# A minibinder interface, mutation by mutation

The target is the putative PTS system glucose-specific enzyme IIB component from Mycoplasmopsis synoviae.

Target sequence: MLKIRLKKILLILFTLGFIYRKWDKALEKKENTVYQSAKLPFDFKELLLYLGGPENLKSLEKTTSRVLVFFEDKSLIDQNKLMSLKGINGIFFKSDSIALVLGEYTQVTYDKLLEQKHESK

Starting binder sequence: SALAEFVLDIMENNFNLIDYISILISKDKMGLSEKEKKNTRKELDKIKKQVLSANMKMEEQDFDEEQLIKMLQYVMRIRARLMKIANQ

A model of the two together, with the target as the first chain:
């Protein structure tokens, strides 16, 4: 039982390595970029409130379509209200972070959150 | 748990793979007809919704080991489908 589960896990890890190599080229290139809006479709103060305020923002990362918020305290995050914001197409949970699926609003949201994190120092 | 974190990493990997395939389609690097591009985008959107729904279920419930293994199998089937799409 444990040997079978471990073999499956090792196979998965091997294939993950292959997929990460393919992504480096697509993510680093200055080719045709996905359109990014300069304007937010929601009230930024509401987003910040639902994330638990600027002091709850431990660190930030982004992808082409998502902003990753690493929080200090998960209990301060109001996921239902986050899902209600226009322009958030979904929420992806990890143990120490939440990803906001933002599409074309990714860059502007990331920039504004980063500004707030610096102001709360 | 370590198994739960591994399942979540695979879910995130599936999201990144969806984004990768979407970029390849928009750059016309898959040799797809316009009909094939449309159908592929629809399938990717469906898969994205499946991954988000599965992630929400894990957030709303405390999955035991058996449930996590079944979820792992599910997300690996999604990954296999995404790889097939990427190589079509």
């Amino acid at each position: 039982m444990l040997k079978i589960r471990l073999k499956k896990i090792l196979l998965i890890l091997f294939t993950l390595g292959f997929i990460y190599r393919k992504w480096d080229k697509a993510l680093e290139k200055k080719e045709n970029t996905v359109y990014q809006s300069a304007k937010l479709p929601f009230d930024f103060k509401e987003l910040l409130l639902y994330l638990g305020g600027p002091e709850n923002l431990k660190s930030l990362e982004k992808t082409t379509s998502r902003v990753l918020v690493f929080f200090e305290d998960k209990s301060l995050i109001d996921q239902n209200k986050l899902m209600s914001l226009k322009g958030i197409n979904g929420i992806f949970f990890k143990s120490d972070s939440i990803a906001l699926v933002l599409g074309e609003y990714t860059q502007v949201t990331y920039d504004k959150l980063l500004e707030q994190k610096h102001e709360s120092k | 748990s370590a198994l739960a974190e591994f399942v979540l990493d695979i879910m995130e990997n599936n999201f990144n793979l969806i984004d990768y395939i979407s970029i390849l389609i928009s750059k016309d690097k898959m040799g797809l007809s316009e009909k094939e591009k449309k159908n592929t985008r629809k399938e990717l959107d469906k898969i994205k919704k499946q991954v988000l729904s599965a992630n929400m279920k894990m957030e709303e419930q405390d999955f035991d080991e058996e449930q996590l293994i079944k979820m792992l199998q599910y997300v690996m089937r999604i990954r296999a489908r995404l790889m097939k799409i990427a190589n079509q």

Every structure and binding outcome here comes from computation rather than experimental measurement.

## Helix 2 and target F93

Binding-wise, the N55W design is predicted to be severely impaired relative to the starting sequence, our first parent. N55, on binder helix 2, rests against target F92 and F93 and hydrogen-bonds to the backbone of F93. With tryptophan there, the binder has no reliable modelled position. A small amide suits an exposed strand backbone, and a bulky indole probably cannot reproduce that geometry. The parent sequence keeps N55.

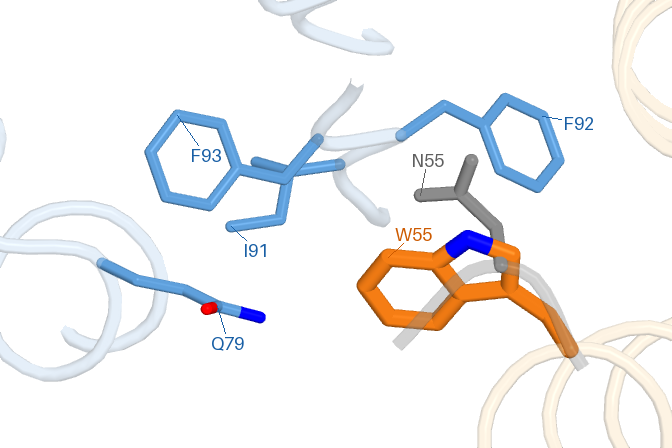
Binder mutation N55W beside target Q79, I91, F92 and F93, with the old side chain gray, the new one orange and target residues blue. Dashes in these pictures mark polar contacts in a single prediction; the text follows the consensus of the predictions, so the two can differ.

The N55V variant of the binder loses much of its predicted affinity. It too cannot be placed with confidence. Valine is small, so bulk alone is an unlikely explanation. Its side chain cannot form hydrogen bonds, which points to the link with the target F93 backbone as the important feature. N55 stays.

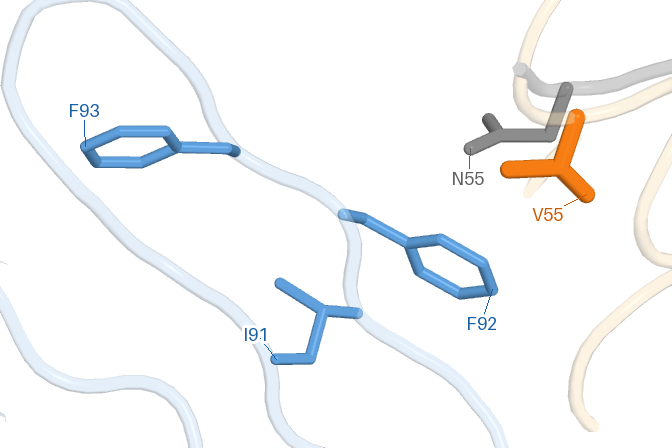
Binder mutation N55V with target I91, F92 and F93.

In the L17W+E59L+I69K design, predicted recognition of the target is poorer. On binder helix 1, L17 touches target I19, whereas W17 meets target W23. On helix 2, L59 still lies against target F93 but cannot make the salt bridge that E59 forms with target K74. On helix 3, I69 grazes target R5, and K69 has no lasting partner. Binder K27 also gains a hydrogen bond to target T33, while binder M56 leaves target F93. The lost salt bridge is a plausible cost, but the three mutations cannot be separated. None is kept.

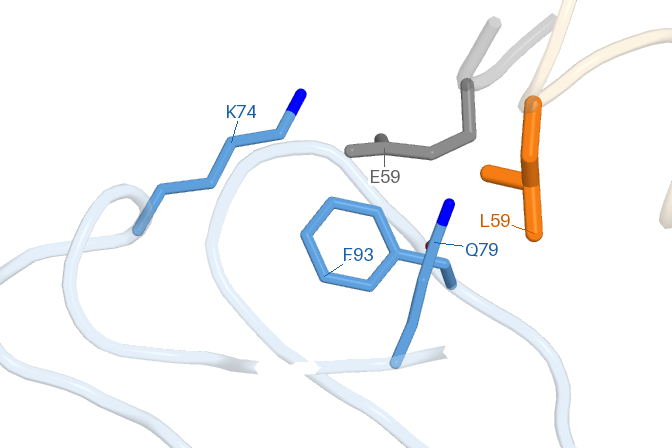
Binder mutation E59L with target K74, Q79 and F93.

## Along helix 1

Taken alone, Y20E is expected to make the binder hold the target more tightly than the parent sequence does. Binder Y20, on helix 1, lies against target W23. The glutamate instead touches target L27 and sits near target D24. Neighbouring negative charges are normally unfavorable, so these contacts do not readily explain the gain. Y20E is carried forward in the new parent sequence.

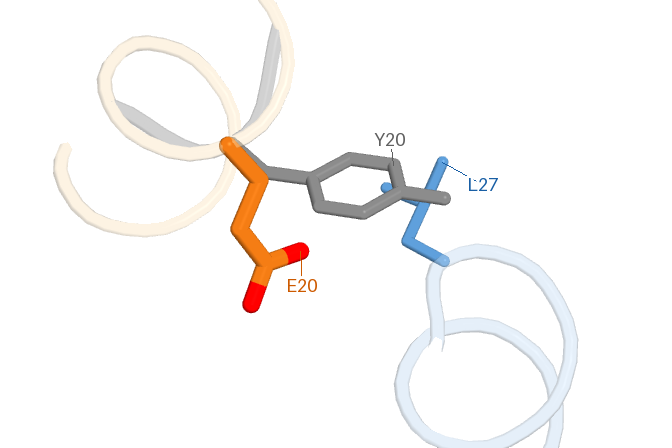
Binder mutation Y20E near target L27, with the old binder laid onto the new pose.

For binding, the N16S+L17K+K27F design is modelled as greatly impaired. All three positions are on helix 1. In the parent sequence, N16 hydrogen-bonds to target R66, L17 now rests on target W23, and K27 just brushes target E31 and N32. The variant yields no dependable complex. Serine may be too short to reach the arginine, and lysine brings charge to a hydrophobic contact, but no single mutation can be blamed. All three are dropped.

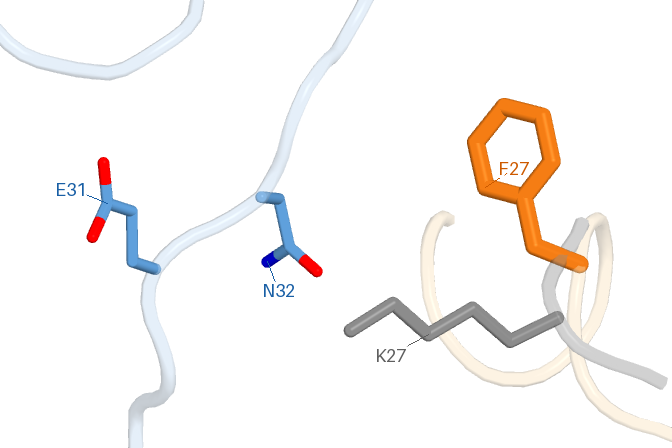
Binder mutation K27F near target E31 and N32, with the variant laid onto the earlier design's pose.

The D9K variant suffers a large loss of computed affinity. Binder D9, on helix 1, forms a salt bridge with target K94, and after the charge reversal the binder's placement becomes uncertain. Lysine facing lysine would replace attraction with repulsion, the likely source of the penalty. The parent sequence retains D9.

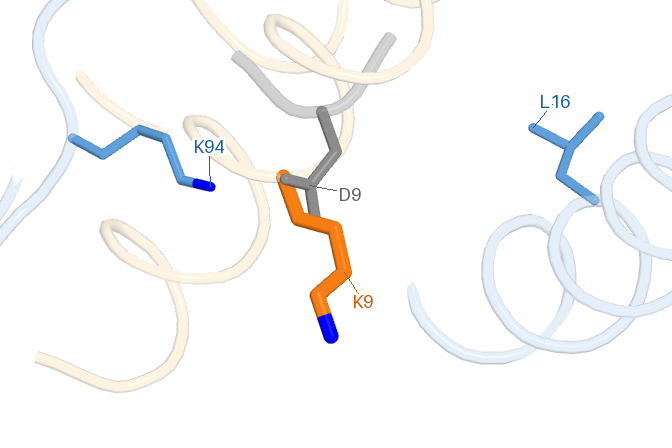
Binder mutation D9K with target L16 and K94.

In the E5K design, recognition of the target is predicted to be far poorer. Binder E5, one helical turn before D9, hydrogen-bonds to target S95 in a loop. No trustworthy arrangement emerges for the variant. Lysine cannot accept a hydrogen bond as a carboxylate can, and its charge may be unwelcome so near target K94. E5 is retained.

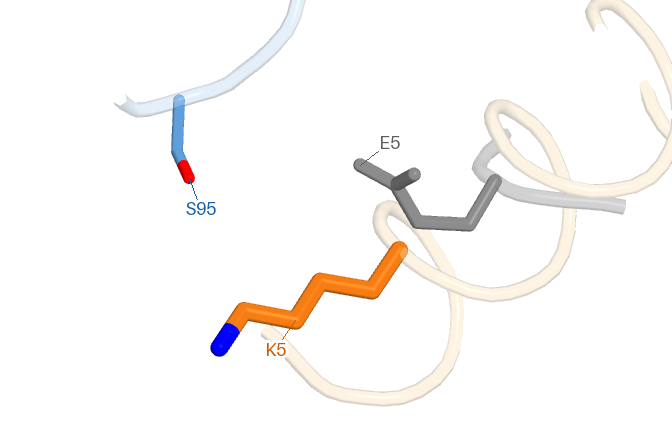
Binder mutation E5K with target S95.

## Around target F92, F93 and K94

On its own, N55M is expected to leave binding much weaker than in the parent sequence. Binder N55 still contacts target F92 and F93 and bonds to the F93 backbone, while the methionine variant has no well-defined binding mode. Methionine is flexible but lacks the amide. With aromatic, branched and flexible replacements all faring badly, the simplest inference is that this site needs a precisely placed polar group. N55 remains.

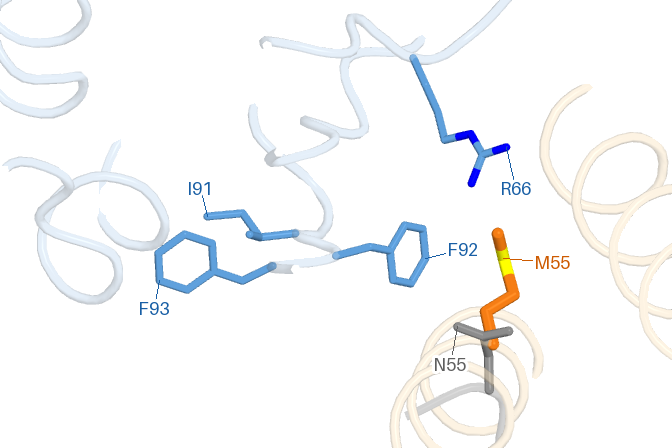
Binder mutation N55M with target R66, I91, F92 and F93.

Binding-wise, the D9Q design is predicted to be impaired. The salt bridge from binder D9 to target K94 disappears, and glutamine finds no consistent contact in its place. Compare D9K: removing the negative charge costs something, and reversing it costs more. That order is what we would expect of an electrostatic interaction. The parent sequence is unchanged.

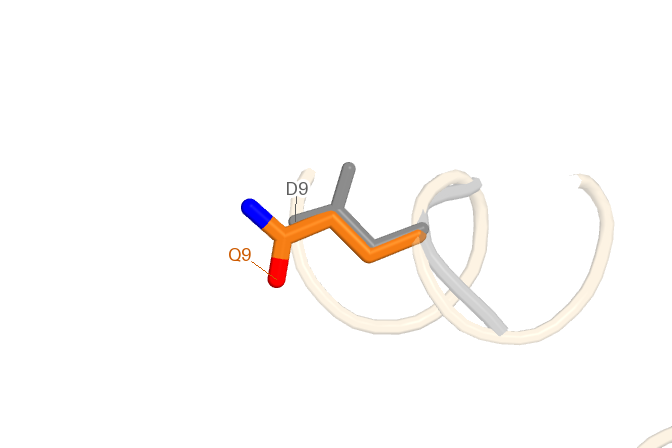
Binder mutation D9Q, with the old binder laid onto the new pose and no target residue close enough to be drawn.

The F6L+E59F+Q61E variant of the binder loses predicted affinity. F6, on helix 1, sits against target I12 and L13, contacts that the smaller leucine does not maintain. F59 gives up the salt bridge to target K74, although it nestles among target F71, K74, Q79 and F93 and makes a backbone hydrogen bond to K74. Binder loop position 61 has no regular partner before or after.

The binder also shifts, losing its D9 salt bridge to target K94 and its D19 hydrogen bond to target S65. Extra packing at one site apparently fails to offset losses elsewhere, though each mutation's share is unknown. None is carried forward.

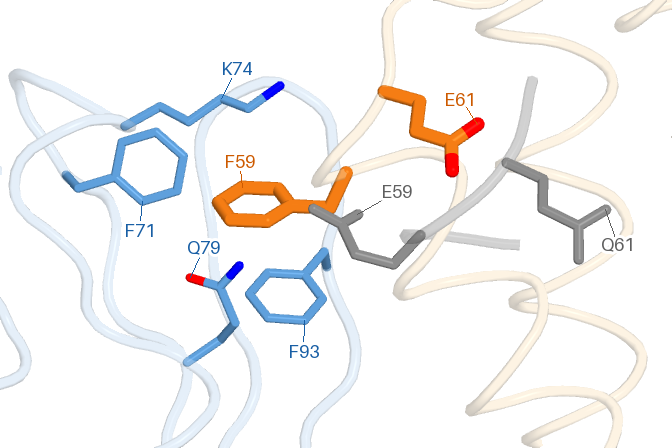
Binder mutations E59F+Q61E with target F71, K74, Q79 and F93.

In the L52A+E59K+L82F design, modelled recognition is much poorer. In the parent sequence, L52 on helix 2 touches target G90, E59 pairs with target K74 and leans on target F93, and L82 on helix 3 makes no sustained contact. The variant cannot be reliably positioned. Alanine removes hydrophobic surface and lysine could repel target K74, so either might contribute, and an effect of L82F is not excluded. The set is discarded.

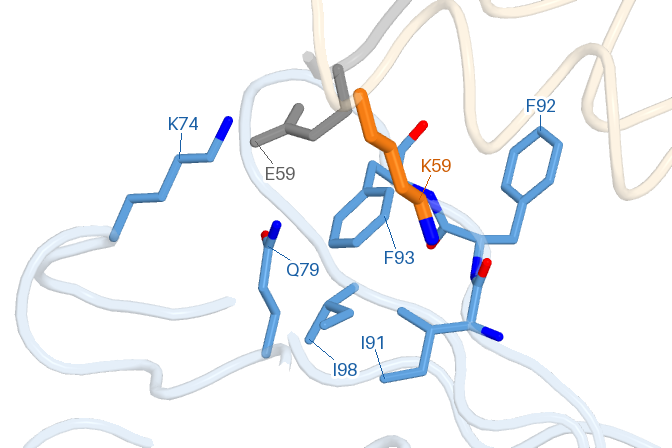
Binder mutation E59K with target K74, Q79, I91, F92, F93 and I98, with the variant laid onto the earlier design's pose.

## Around target T64, S65 and R66

Taken alone, the D19H variant is predicted to bind far less tightly than the parent sequence. Binder D19, on helix 1, does two jobs: it hydrogen-bonds to target S65 and forms a salt bridge with target R66. With histidine, the modelled complex is uncertain. A larger, mostly neutral ring is probably a poor substitute for a carboxylate serving both partners. D19 stays.

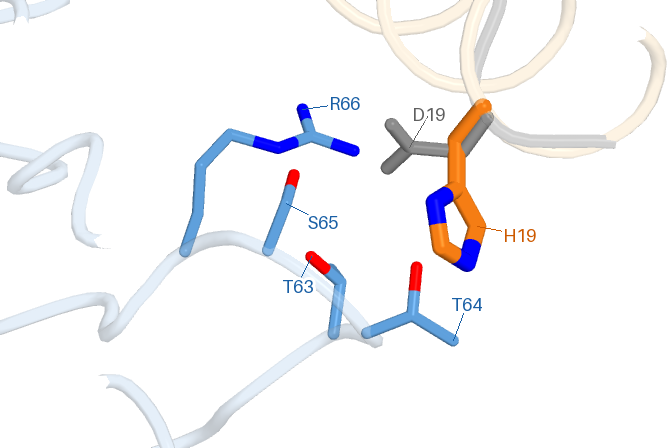
Binder mutation D19H with target T63, T64, S65 and R66, with the variant laid onto the earlier design's pose.

In terms of binding, the I23K design is computed to be strongly impaired. Binder I23, a turn further along helix 1, only skims target T64. Lysine lies against both T64 and V34 of the target, while binder F15 loses touch with target V101. More local contact need not help: confining a charged group without a counter-charge may be costly, although the contacts alone do not explain so large a drop. I23 is kept.

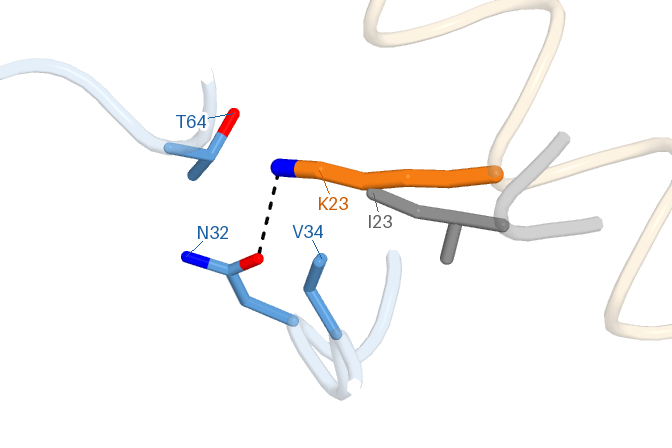
Binder mutation I23K with target N32, V34 and T64.

The F15L variant of the binder gains predicted affinity. F15, in the middle of helix 1, contacts target R66, F92 and V101. Leucine keeps the contacts with R66 and F92, the binder shifts, and L52 on helix 2 now reaches target V101. A smaller hydrophobic side chain may let the two helices settle more comfortably on the target's strands. F15L joins Y20E in the parent sequence.

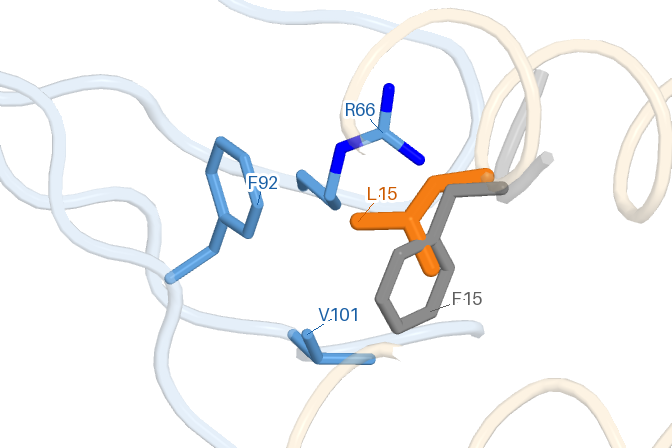
Binder mutation F15L with target R66, F92 and V101.

## The first half of helix 1

In the L3K design, predicted recognition is essentially intact. Near the start of binder helix 1, neither leucine nor lysine engages the target consistently. The binder moves and its I23 loses a contact with target V34 that is present in the current parent, at little apparent cost. Position 3 probably tolerates charge because it lies outside the interface. The mutation is not adopted.

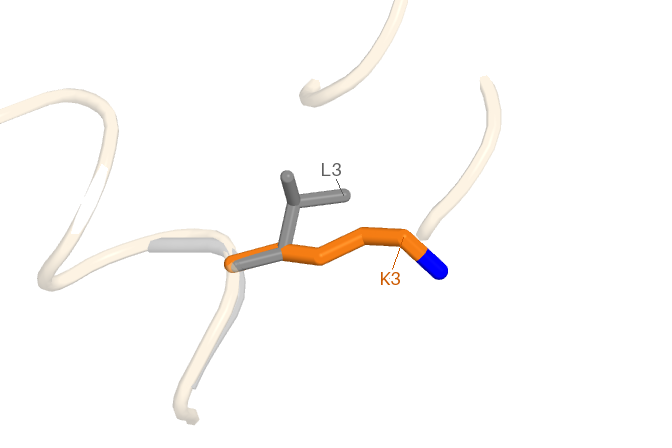
Binder mutation L3K, with the old binder laid onto the new pose and no target residue near enough to be drawn.

By itself, E12M is expected to loosen binding relative to the parent sequence. Binder E12 lies against target F92 and forms a salt bridge with target K94. Methionine preserves the packing but not the charge pair. The binder also shifts, and its I23 parts from target V34. Since L3K loses that same contact with little effect, the missing salt bridge is the likelier cause. E12 remains.

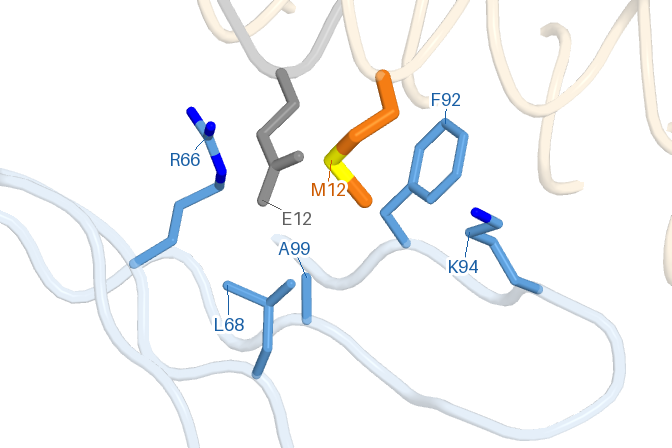
Binder mutation E12M with target R66, L68, F92, K94 and A99.

Binding-wise, the I10V design is predicted to be about unchanged. The binder's placement shifts, but neither isoleucine nor valine at this helix 1 position holds a persistent target contact. Removing one methylene group from a side chain with no partner on the target plausibly matters little. The parent sequence stays as it is.

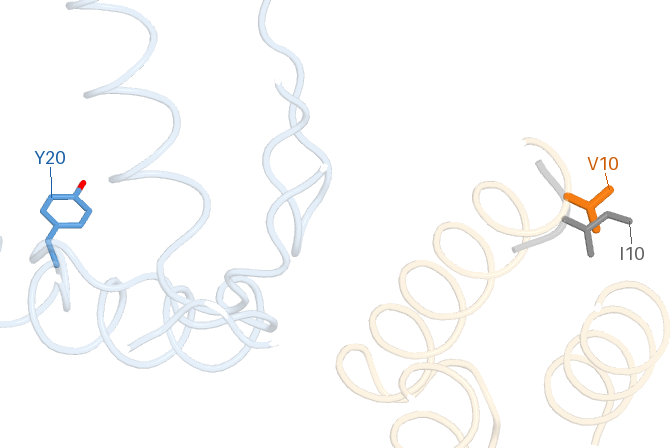
Binder mutation I10V with target Y20.

The I10V+N13G+K48Q variant gains computed affinity. Binder V10 now lightly touches target L16, where I10 has no stable contact. Binder N13 rests on target Y20, a contact that glycine gives up. On helix 2, K48 has no regular partner, while Q48 brushes target S65 and V101.

Because I10V alone is about neutral, the gain presumably involves N13G, K48Q or the combination. Glycine might relieve crowding, and glutamine removes a positive charge in the vicinity of target R66, but such faint contacts do not establish a cause. All three mutations enter the parent sequence.

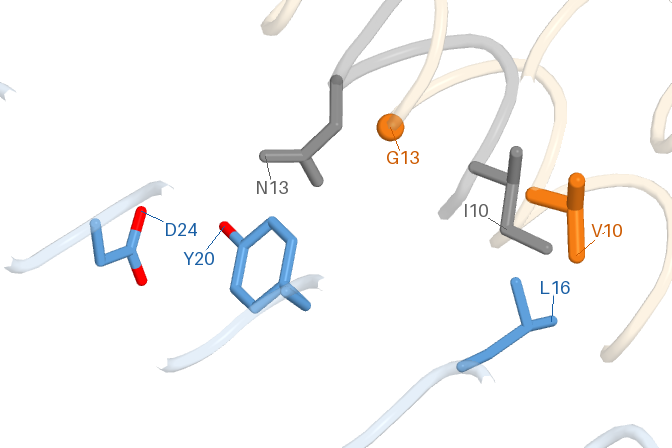
Binder mutations N13G+I10V with target L16, Y20 and D24.

In the L15F design, recognition of the target is predicted to be far poorer. The restored phenylalanine contacts target R66 and F92, just as leucine does. The differences lie elsewhere: binder L52 loses target F92, and binder M76 on helix 3 loses target L16. Together with F15L, this suggests that the size of residue 15 governs how well the other helices sit on the target. L15 is kept.

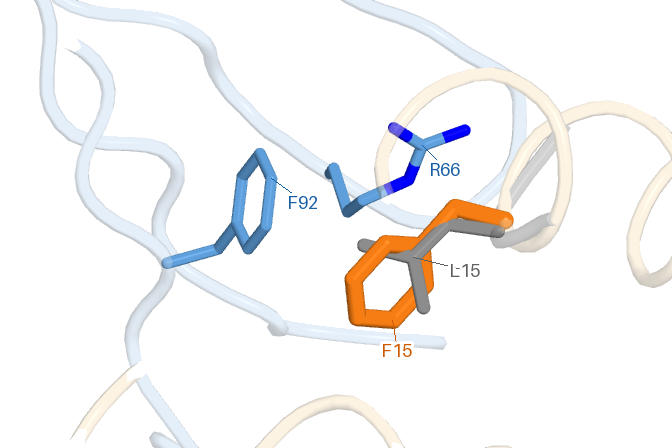
Binder mutation L15F with target R66 and F92, with the old binder laid onto the new pose.

## The interface as a whole

The best design overall carries I10V+N13G+F15L+Y20E+K48Q. It is predicted to bind far better than the starting sequence, and its interface is modelled with confidence.

Final binder sequence: SALAEFVLDVMEGNLNLIDEISILISKDKMGLSEKEKKNTRKELDKIQKQVLSANMKMEEQDFDEEQLIKMLQYVMRIRARLMKIANQ

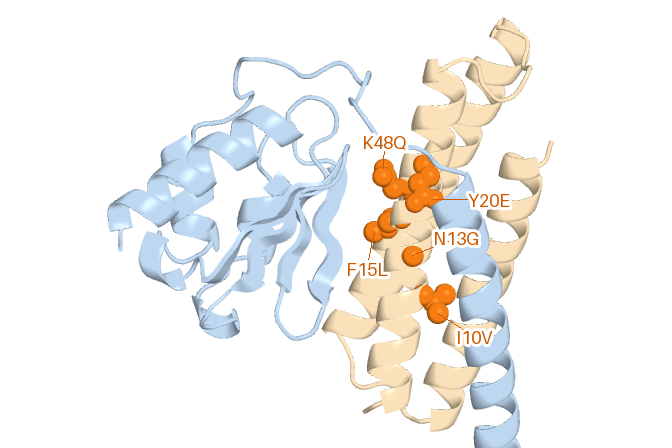
The whole final complex, with the target pale blue, the binder pale orange and the side chains that differ from the start shown as orange spheres.

The predictions favor a binder that presents acidic side chains to this target's basic and hydroxyl groups. Binder D9 and E12 pair with target K94, binder D19 engages target T63, S65 and R66, and binder E5 bonds to target S95. Single mutations support each of these positions. They also support asparagine at binder position 55, where it reaches the backbone of target F93. Binder E59, paired with target K74, and binder N16, bonded to target R66, look worth keeping too, although they are changed only alongside other residues.

Around these polar anchors, the predictions favor hydrophobic side chains of suitable size. Binder position 15 does better with leucine than phenylalanine against target R66 and F92, and position 23 does better with isoleucine than lysine beside target T64. In the final model, binder M11 and L52 also cover target F92, while binder F6, L17, L24, M76 and M83 line the target's helical surface from I12 to L27. Glutamate is preferred to tyrosine at binder position 20, for reasons the contacts leave open.

The changes to avoid, according to these predictions, are lysine at binder positions 5, 9 and 23, loss of the carboxylate at 9, 12 or 19, a hydrophobic replacement for N55, and phenylalanine at 15.